# Side-chain edits in a minibinder against a bacterial glycosyltransferase

The site on this target poses a mixed chemical problem. Helices rich in leucine, isoleucine and phenylalanine present an oily surface, while arginines, lysines and acidic residues lie close by. A binder has to cover the nonpolar patches without leaving polar groups buried and unpartnered. The target is N,N'-diacetylbacillosaminyl-diphospho-undecaprenol alpha-1,3-N-acetylgalactosaminyltransferase, and the binder is a 70-residue minibinder with two helices and a short tail.

Target sequence: MNRPKLLYFVTEDWYFCSHRLPLALAAQDAGYDVAVVTHVNEHGEIIRQAGIRLIPFNLSRRGMNLVSELAMFGQLIKLYNNERPDLVHHVAMKPVLYGSLAARLAGVPRVVNALAGLGYIFTSDQWRARFLRPFIRNAFRGLLNSSRSRLILQNDDDRAMFIDKGIILSDERIRLIRGSGVDSAVFLPMPETKGIPLVMLASRMLWDKGIKEFVEAAKQIRDRGIEVRFVLVGDTDPHNPSAIPNEQLIAWHKEGVIEWWGRHDDMPSVFEQSHIVCLPSYREGLPKVLLEAASCSRPIVTTDTPGCREVVRHEENGLLVPVRSTIALTNALQLLIENPELRKKMGAKGREIAVSKFAVEKIVAETLAVYRELIG

Starting binder sequence: MKNDDEEDLDKKFKKKFFELQIQFFELMKKFYKKYKKNGNKESFKKILKLLFIAFLFAFVELYEDFYDED

In silico complex, binder last:
Amino acid sequence: MNRPKLLYFVTEDWYFCSHRLPLALAAQDAGYDVAVVTHVNEHGEIIRQAGIRLIPFNLSRRGMNLVSELAMFGQLIKLYNNERPDLVHHVAMKPVLYGSLAARLAGVPRVVNALAGLGYIFTSDQWRARFLRPFIRNAFRGLLNSSRSRLILQNDDDRAMFIDKGIILSDERIRLIRGSGVDSAVFLPMPETKGIPLVMLASRMLWDKGIKEFVEAAKQIRDRGIEVRFVLVGDTDPHNPSAIPNEQLIAWHKEGVIEWWGRHDDMPSVFEQSHIVCLPSYREGLPKVLLEAASCSRPIVTTDTPGCREVVRHEENGLLVPVRSTIALTNALQLLIENPELRKKMGAKGREIAVSKFAVEKIVAETLAVYRELIG
Amino acid sequence: MKNDDEEDLDKKFKKKFFELQIQFFELMKKFYKKYKKNGNKESFKKILKLLFIAFLFAFVELYEDFYDED
């Protein structure tokens, strides 16, 4: 029996485990010979124990050495030549760029590229982005328009941008698959806990998550005399340039304006304690925390960005506010804090959306269908 | 008006981008000196194309590290 060889290329082993492992296992069950190319830290044994062949490859996210980038690219071409995959699936911008070019040079016959958050580079007003944008656009245009490739995008705004900017020449190359899904059997609805409402933001502690606006909204709601708890769940990321210093998080906690809980692994238990989930991010691809919140029947207050709009329908399962608007965020949060029946109605709608559109099984099935289009 | 934390991020990005530009220029000079000695124009053109592609990919990676959450 000739099993088609499918090779995943993702930057980090933890991301593969958290976002792609169910898909990879389903691909094996569907008859693919599956391997993953990724940087191995602490999750290599989980991948091997799941029965997936692991090919270690360090694709640095902080490429500040052009010679090492060229060497890495050469190693990737050799890897593709040695493995001879029938199909490669690249996830995120660096694997898409390096992998698609390497696949072309190595003669890999089929390519699936998945991009999240790519619109940020094409929508930034920074002069450096505007200057280099035409070159990046032309590179993608050259790499993504093969009849033997598909581009997976997570939202309609990115799809429109890729077509309008001339990056993708035919809509037939694009498939909308909205994230990696949510396990609706793990993230279950629970009744609200009794007591003071809790507004929860769960993410890495980065400025780009709108945590400044969250804290400012907490101060304004306190000054209005409204009894509520504001909670930050997650750790900072010291390797990320936009990381919030631990000292700042500790200071806000000691001031009493918010509670900082740090990292929690049992997220369903965290959602059970919350009444409102808040993510006022400046930019998201398709935020998994909002899918999880919706699946747990928690109403959401989030920003009006392409990724967040895919999960939150304004005035149905939550409220959309403008990016960087503390006033709008404060008013939206207060509305939900003061209206338990509205929270219940929006939470129930969120569960319905999560199960019908974002269940992990549905996302996996949609992705496997893309593979069948290419393989036959 | 940007807050202080966004301004600090832009300064850090600008420094890292400047370092990348210096690397690109130094490598261009190195390969140009080799071209002058060896005279192989087609090989030099291929190396320049690869170097520019590497610079472009390194810029995309740097920009994502500073401004992209996923």

All structures and effects described here come from prediction rather than measurement, and real binding may differ. Each mutant is made from the best design so far, called the working design, and is compared with it. Edits always refer to binder residues.

1. Y63M leaves computed binding about the same. On the binder's second helix, Y63 lies against the target's Y120, I121, S124, Q126 and A129 and hydrogen-bonds to S124. Methionine keeps the nonpolar contacts with Y120 and I121 but gives up the rest. Meanwhile, binder D68 gains a hydrogen bond to the backbone of Y120, which may offset the loss. The working design keeps its tyrosine.

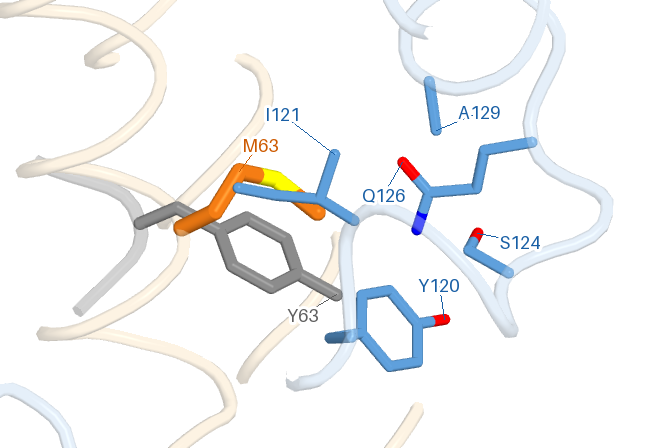
Y63M beside target Y120, I121, S124, Q126 and A129, with the old side chain in gray, the new one in orange and the target's residues in blue. Only one of the repeated predictions is pictured each time, with dashes for its possible hydrogen bonds; the text counts only contacts that most of the models share.

2. With L56Q, the modelled interaction is essentially unchanged. Leucine on the second helix rests against target F135, whereas glutamine hydrogen-bonds to that residue's backbone. The pose shifts, so that binder E6 and D10 engage target R128 and W127, respectively, while binder F17 and F59 leave R128 and F52 leaves F135. Polar gains seem to balance lost packing, and the edit is not kept.

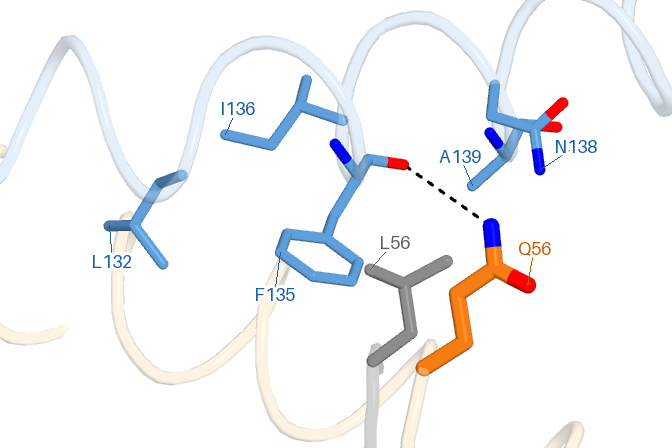
L56Q with target L132, F135, I136, N138 and A139.

3. Q23T+F66W is expected to reduce affinity. Q23, on the first helix, hydrogen-bonds to the backbone of target M64 and L66, and F66, late in the second helix, touches target P241. The mutant cannot be placed reliably on the target, so its new contacts are unknown. Threonine may be too short to reach that backbone, or tryptophan too bulky for its spot, but the two effects cannot be separated. Both edits are dropped.

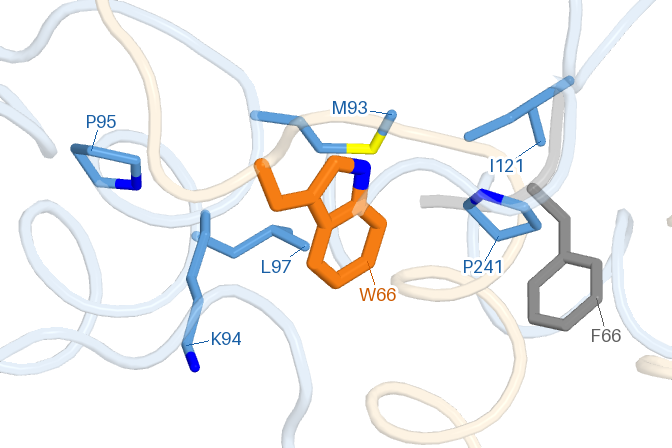
F66W, with the mutant laid onto the earlier design's pose, near target M93, K94, P95, L97, I121 and P241.

4. L27Y makes no appreciable difference to predicted affinity. The leucine, on the first helix, touches target L66 and V67, and tyrosine retains only V67. The larger ring appears to be tolerated, but its hydroxyl finds no partner on this aliphatic patch. L27 stays.

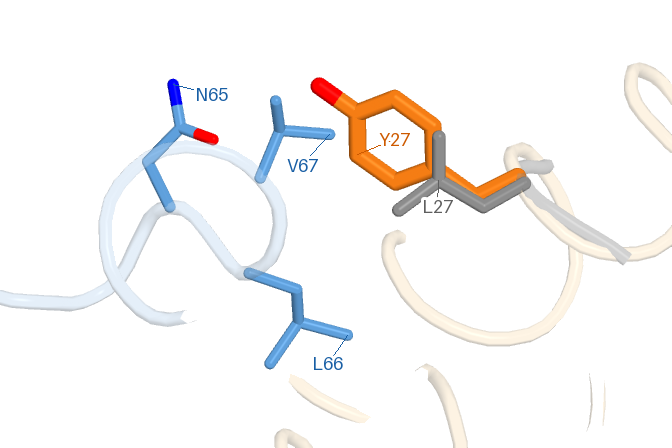
L27Y next to target N65, L66 and V67.

5. Computed binding holds steady with V60F. Valine on the second helix faces a hydrophobic pocket formed by target M93, L97 and I136. Phenylalanine keeps these neighbours and reaches I121 too. Other contacts rearrange: binder E61 gains a hydrogen bond to target Y98, for example, while binder Y63 loses its bond to S124. The ring may cost as much in adjustment as it earns in burial, and it is not adopted.

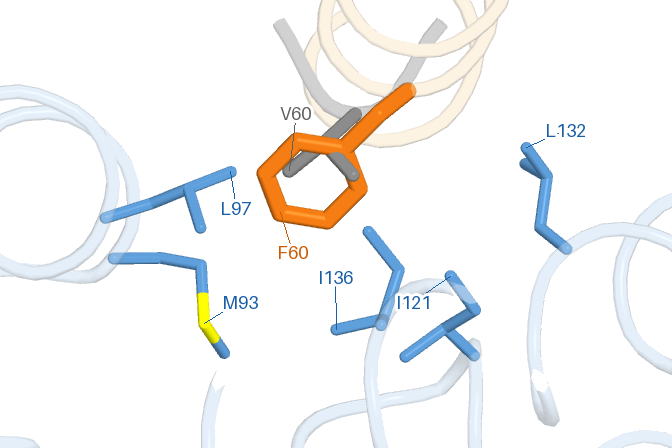
V60F among target M93, L97, I121, L132 and I136.

6. V60I is expected to enhance affinity. Isoleucine meets the same target residues as valine, M93, L97 and I136, so the identity of the partners does not explain the gain. A reasonable inference is that one extra carbon fills the pocket more snugly while preserving valine's branched shape, without the rearrangement seen with phenylalanine. V60I enters the working design.

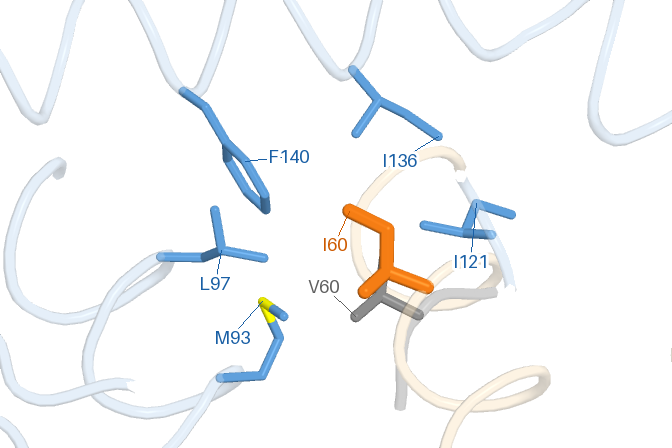
V60I with target M93, L97, I121, I136 and F140.

7. For F24H+L56R, the modelled interaction gets much weaker. In the working design, F24 on the first helix lies against target L66, and L56 against target L132 and F135. No dependable bound arrangement emerges for the mutant. Both edits put polar groups on oily surfaces, where shedding water is costly. Neutral glutamine is tolerated at 56, so arginine's charge or length could be the problem, but histidine at 24 could also be responsible. Neither edit is kept.

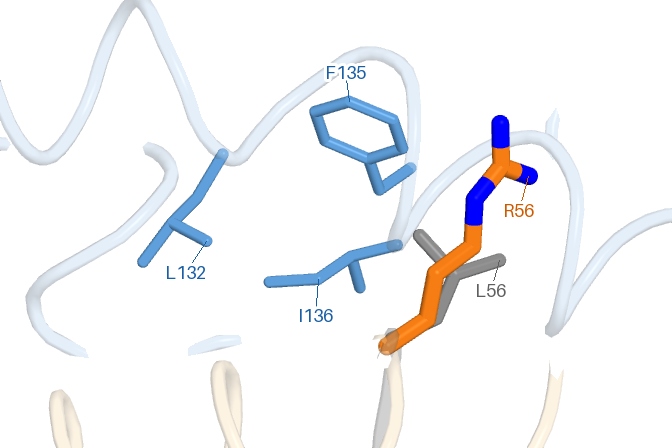
L56R beside target L132, F135 and I136.

8. Computed binding goes down with I60Y. Tyrosine keeps isoleucine's contacts with target M93, L97 and I136, adds I121 and F140, and hydrogen-bonds to the backbone of L118. Elsewhere, some contacts form, but binder L20, F55 and F59 lose their hold on target M64, L132 and I121, respectively. As with phenylalanine, a ring at 60 seems to disturb the surrounding fit, so touching more residues need not help. I60 remains.

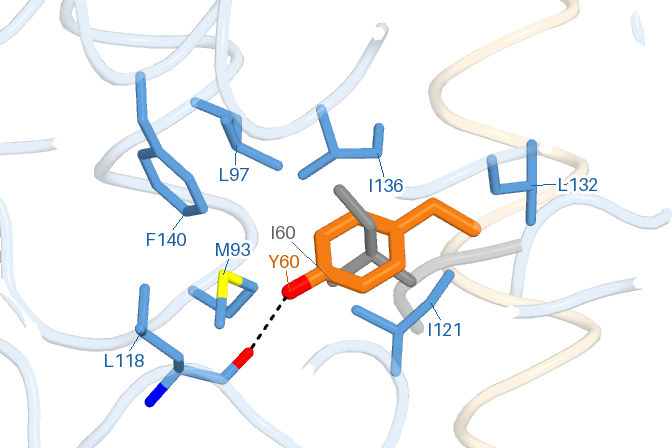
I60Y surrounded by target M93, L97, L118, I121, L132, I136 and F140.

9. The E64V mutant is expected to bind about as well as the working design. Glutamate on the second helix leans against target M93 without forming a salt bridge, and valine touches K94 instead. Along the first helix, some contacts come and others go. The acid at 64 seems to contribute little, yet a small nonpolar replacement offers no advantage, and the edit is set aside.

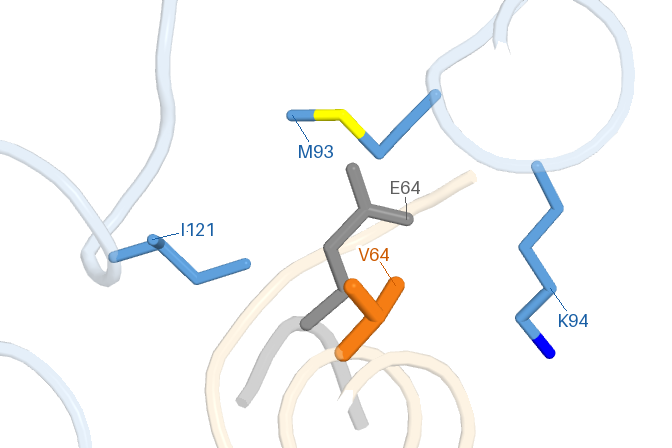
E64V near target M93, K94 and I121.

10. K14E has little effect on computed binding. Lysine on the first helix only grazes target R128, which carries the same charge, and glutamate forms a salt bridge with it. The reversal looks attractive, but ion pairs that compete with water often yield little net energy, which may be the case here. The working design retains K14.

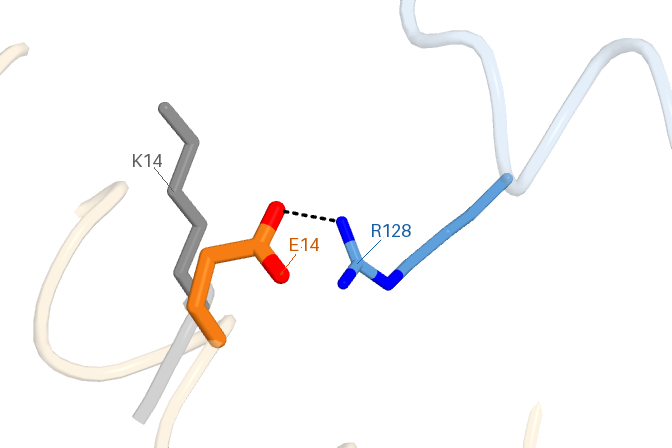
K14E and target R128.

11. Y67F is expected to be a weaker binder. Y67, at the end of the second helix, lies against target Y120, and its backbone hydrogen-bonds to target R283. Phenylalanine keeps the Y120 contact, but the R283 bond disappears, as do contacts from binder F59 to target R128 and A129 and from binder L62 to target M64. Since only a hydroxyl is removed, the lost backbone bond must be an indirect effect, perhaps of a change in how the helix end sits. Y67 stays.

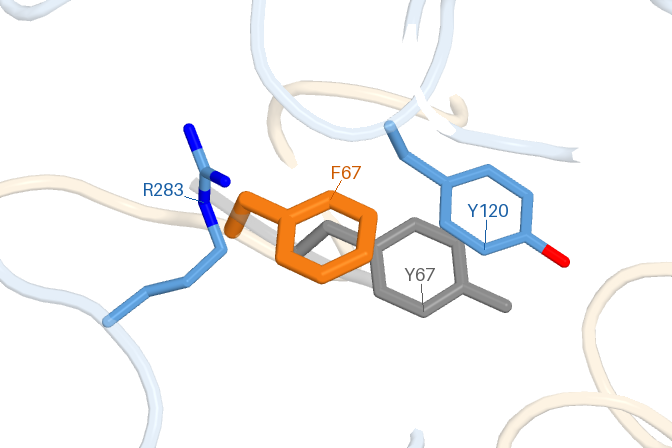
Y67F, with the old binder laid onto the new pose, beside target Y120 and R283.

12. The modelled interaction is neither stronger nor weaker with E61D. Binder E61, on the second helix, forms a salt bridge with target K94 but also lies near the like charge of target E69. The shorter aspartate keeps the bridge and avoids that close approach. Any repulsion relieved appears too small to matter, and the edit is not carried forward.

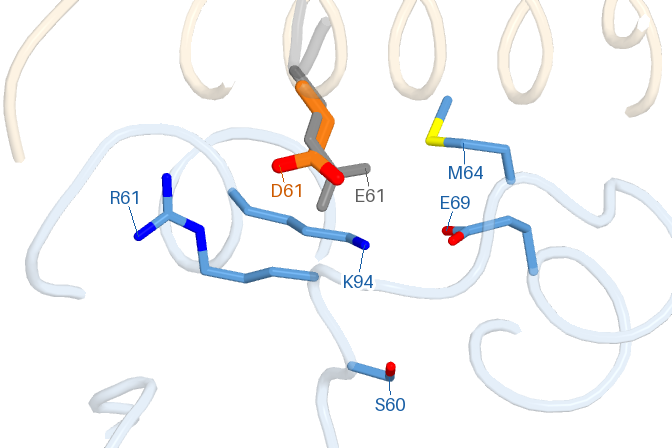
E61D with target S60, R61, M64, E69 and K94.

13. Computed binding falls steeply with L50E. The leucine, on the second helix, makes only light contact with target L70 and F73, yet its replacement leaves the model unable to settle on a pose. A carboxylate facing these nonpolar residues would probably lose water without gaining a partner, and it might also disturb the binder's own fold. Even a marginal contact can evidently restrict what a position accepts. L50 is retained.

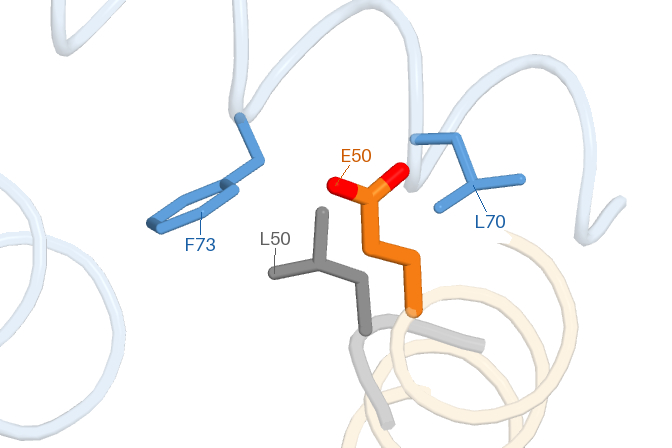
L50E facing target L70 and F73.

14. With F59M, the modelled interaction gets stronger. Phenylalanine on the second helix touches target I121, R128, A129, L132 and I136, while methionine touches only L132. The gains appear elsewhere: binder D5 reaches target W207, binder F57 reaches L143, and binder Y63 trades its hydrogen bond with S124 for one with the backbone of A129. A slimmer, flexible side chain may let the rest of the binder seat better. F59M joins V60I in the working design.

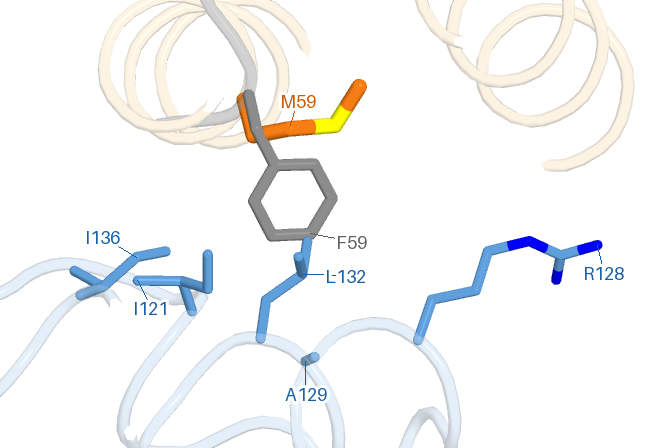
F59M among target I121, R128, A129, L132 and I136.

15. D5A+Y67N is expected to reduce affinity. D5, near the start of the first helix, touches target W207, whereas alanine makes no lasting contact. Asparagine at 67 stays against target Y120 but lacks the hydrogen bonds that Y67 now makes to Q126 and, through its backbone, to R283. Binder F17 and F52 also lose contacts. The result agrees with Y67F in suggesting that tyrosine suits this spot, although D5A may share the blame. Both edits are discarded.

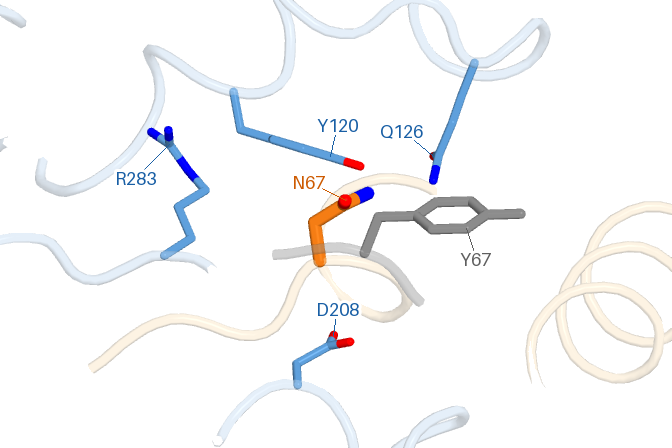
Y67N near target Y120, Q126, D208 and R283.

16. Computed binding goes up with A54I+D70H. Alanine on the second helix touches only target L70, and isoleucine extends to F73 and Y98, covering more nonpolar surface. At the tip of the tail, D70 scarcely reaches target R204. Histidine instead nestles against target L206, D208 and N240, hydrogen-bonds to the last two, and bonds to K209 through its backbone. Binder E69 gives up its salt bridge with R204, leaves the like charge of D208 and hydrogen-bonds to the backbone of G285. Either edit could account for the gain, and both are kept.

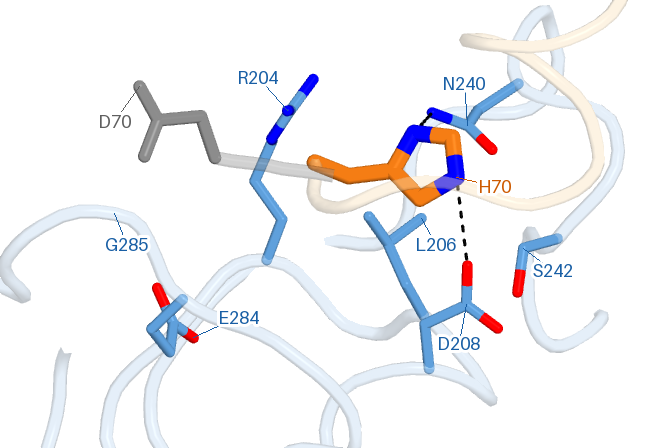
D70H with target R204, L206, D208, N240, S242, E284 and G285.

The best design overall carries A54I+F59M+V60I+D70H. It is expected to be a much stronger binder than the starting design, and its interface is predicted with confidence.

Final binder sequence: MKNDDEEDLDKKFKKKFFELQIQFFELMKKFYKKYKKNGNKESFKKILKLLFIIFLFAMIELYEDFYDEH

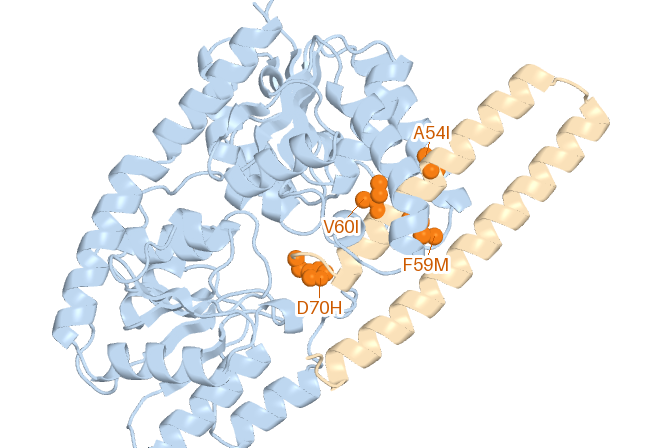
The whole final complex, with the target in pale blue, the binder in pale orange and the side chains that differ from the start as orange spheres.

Against this target, the predictions favor a well-fitted hydrophobic face on the binder's second helix. Position 60 does best with isoleucine, which sits among target M93, L97, I136 and F140, and position 59 does better with methionine than phenylalanine beside target L132. Binder L50 and I54 cover target L70 and F73, F57 lies against target L97, Y98, L101 and L143, and F52 and L56 meet target F135. On the first helix, L20, Q23 and L27 hold the stretch from target M64 to V67, with Q23 bonding to its backbone.

Toward the tail, the predictions favor rings that can also hydrogen-bond: tyrosine at 67 beside target Y120 and Q126, and histidine at 70 beside target D208 and N240, although H70 is tested only together with I54. They argue against a negative charge at 50 and aromatic bulk at 60. The paired edits also advise caution about making 24 and 56 polar together, or shortening 23 while enlarging 66. Adjusting charges at 14, 61 or 64 brings no predicted benefit.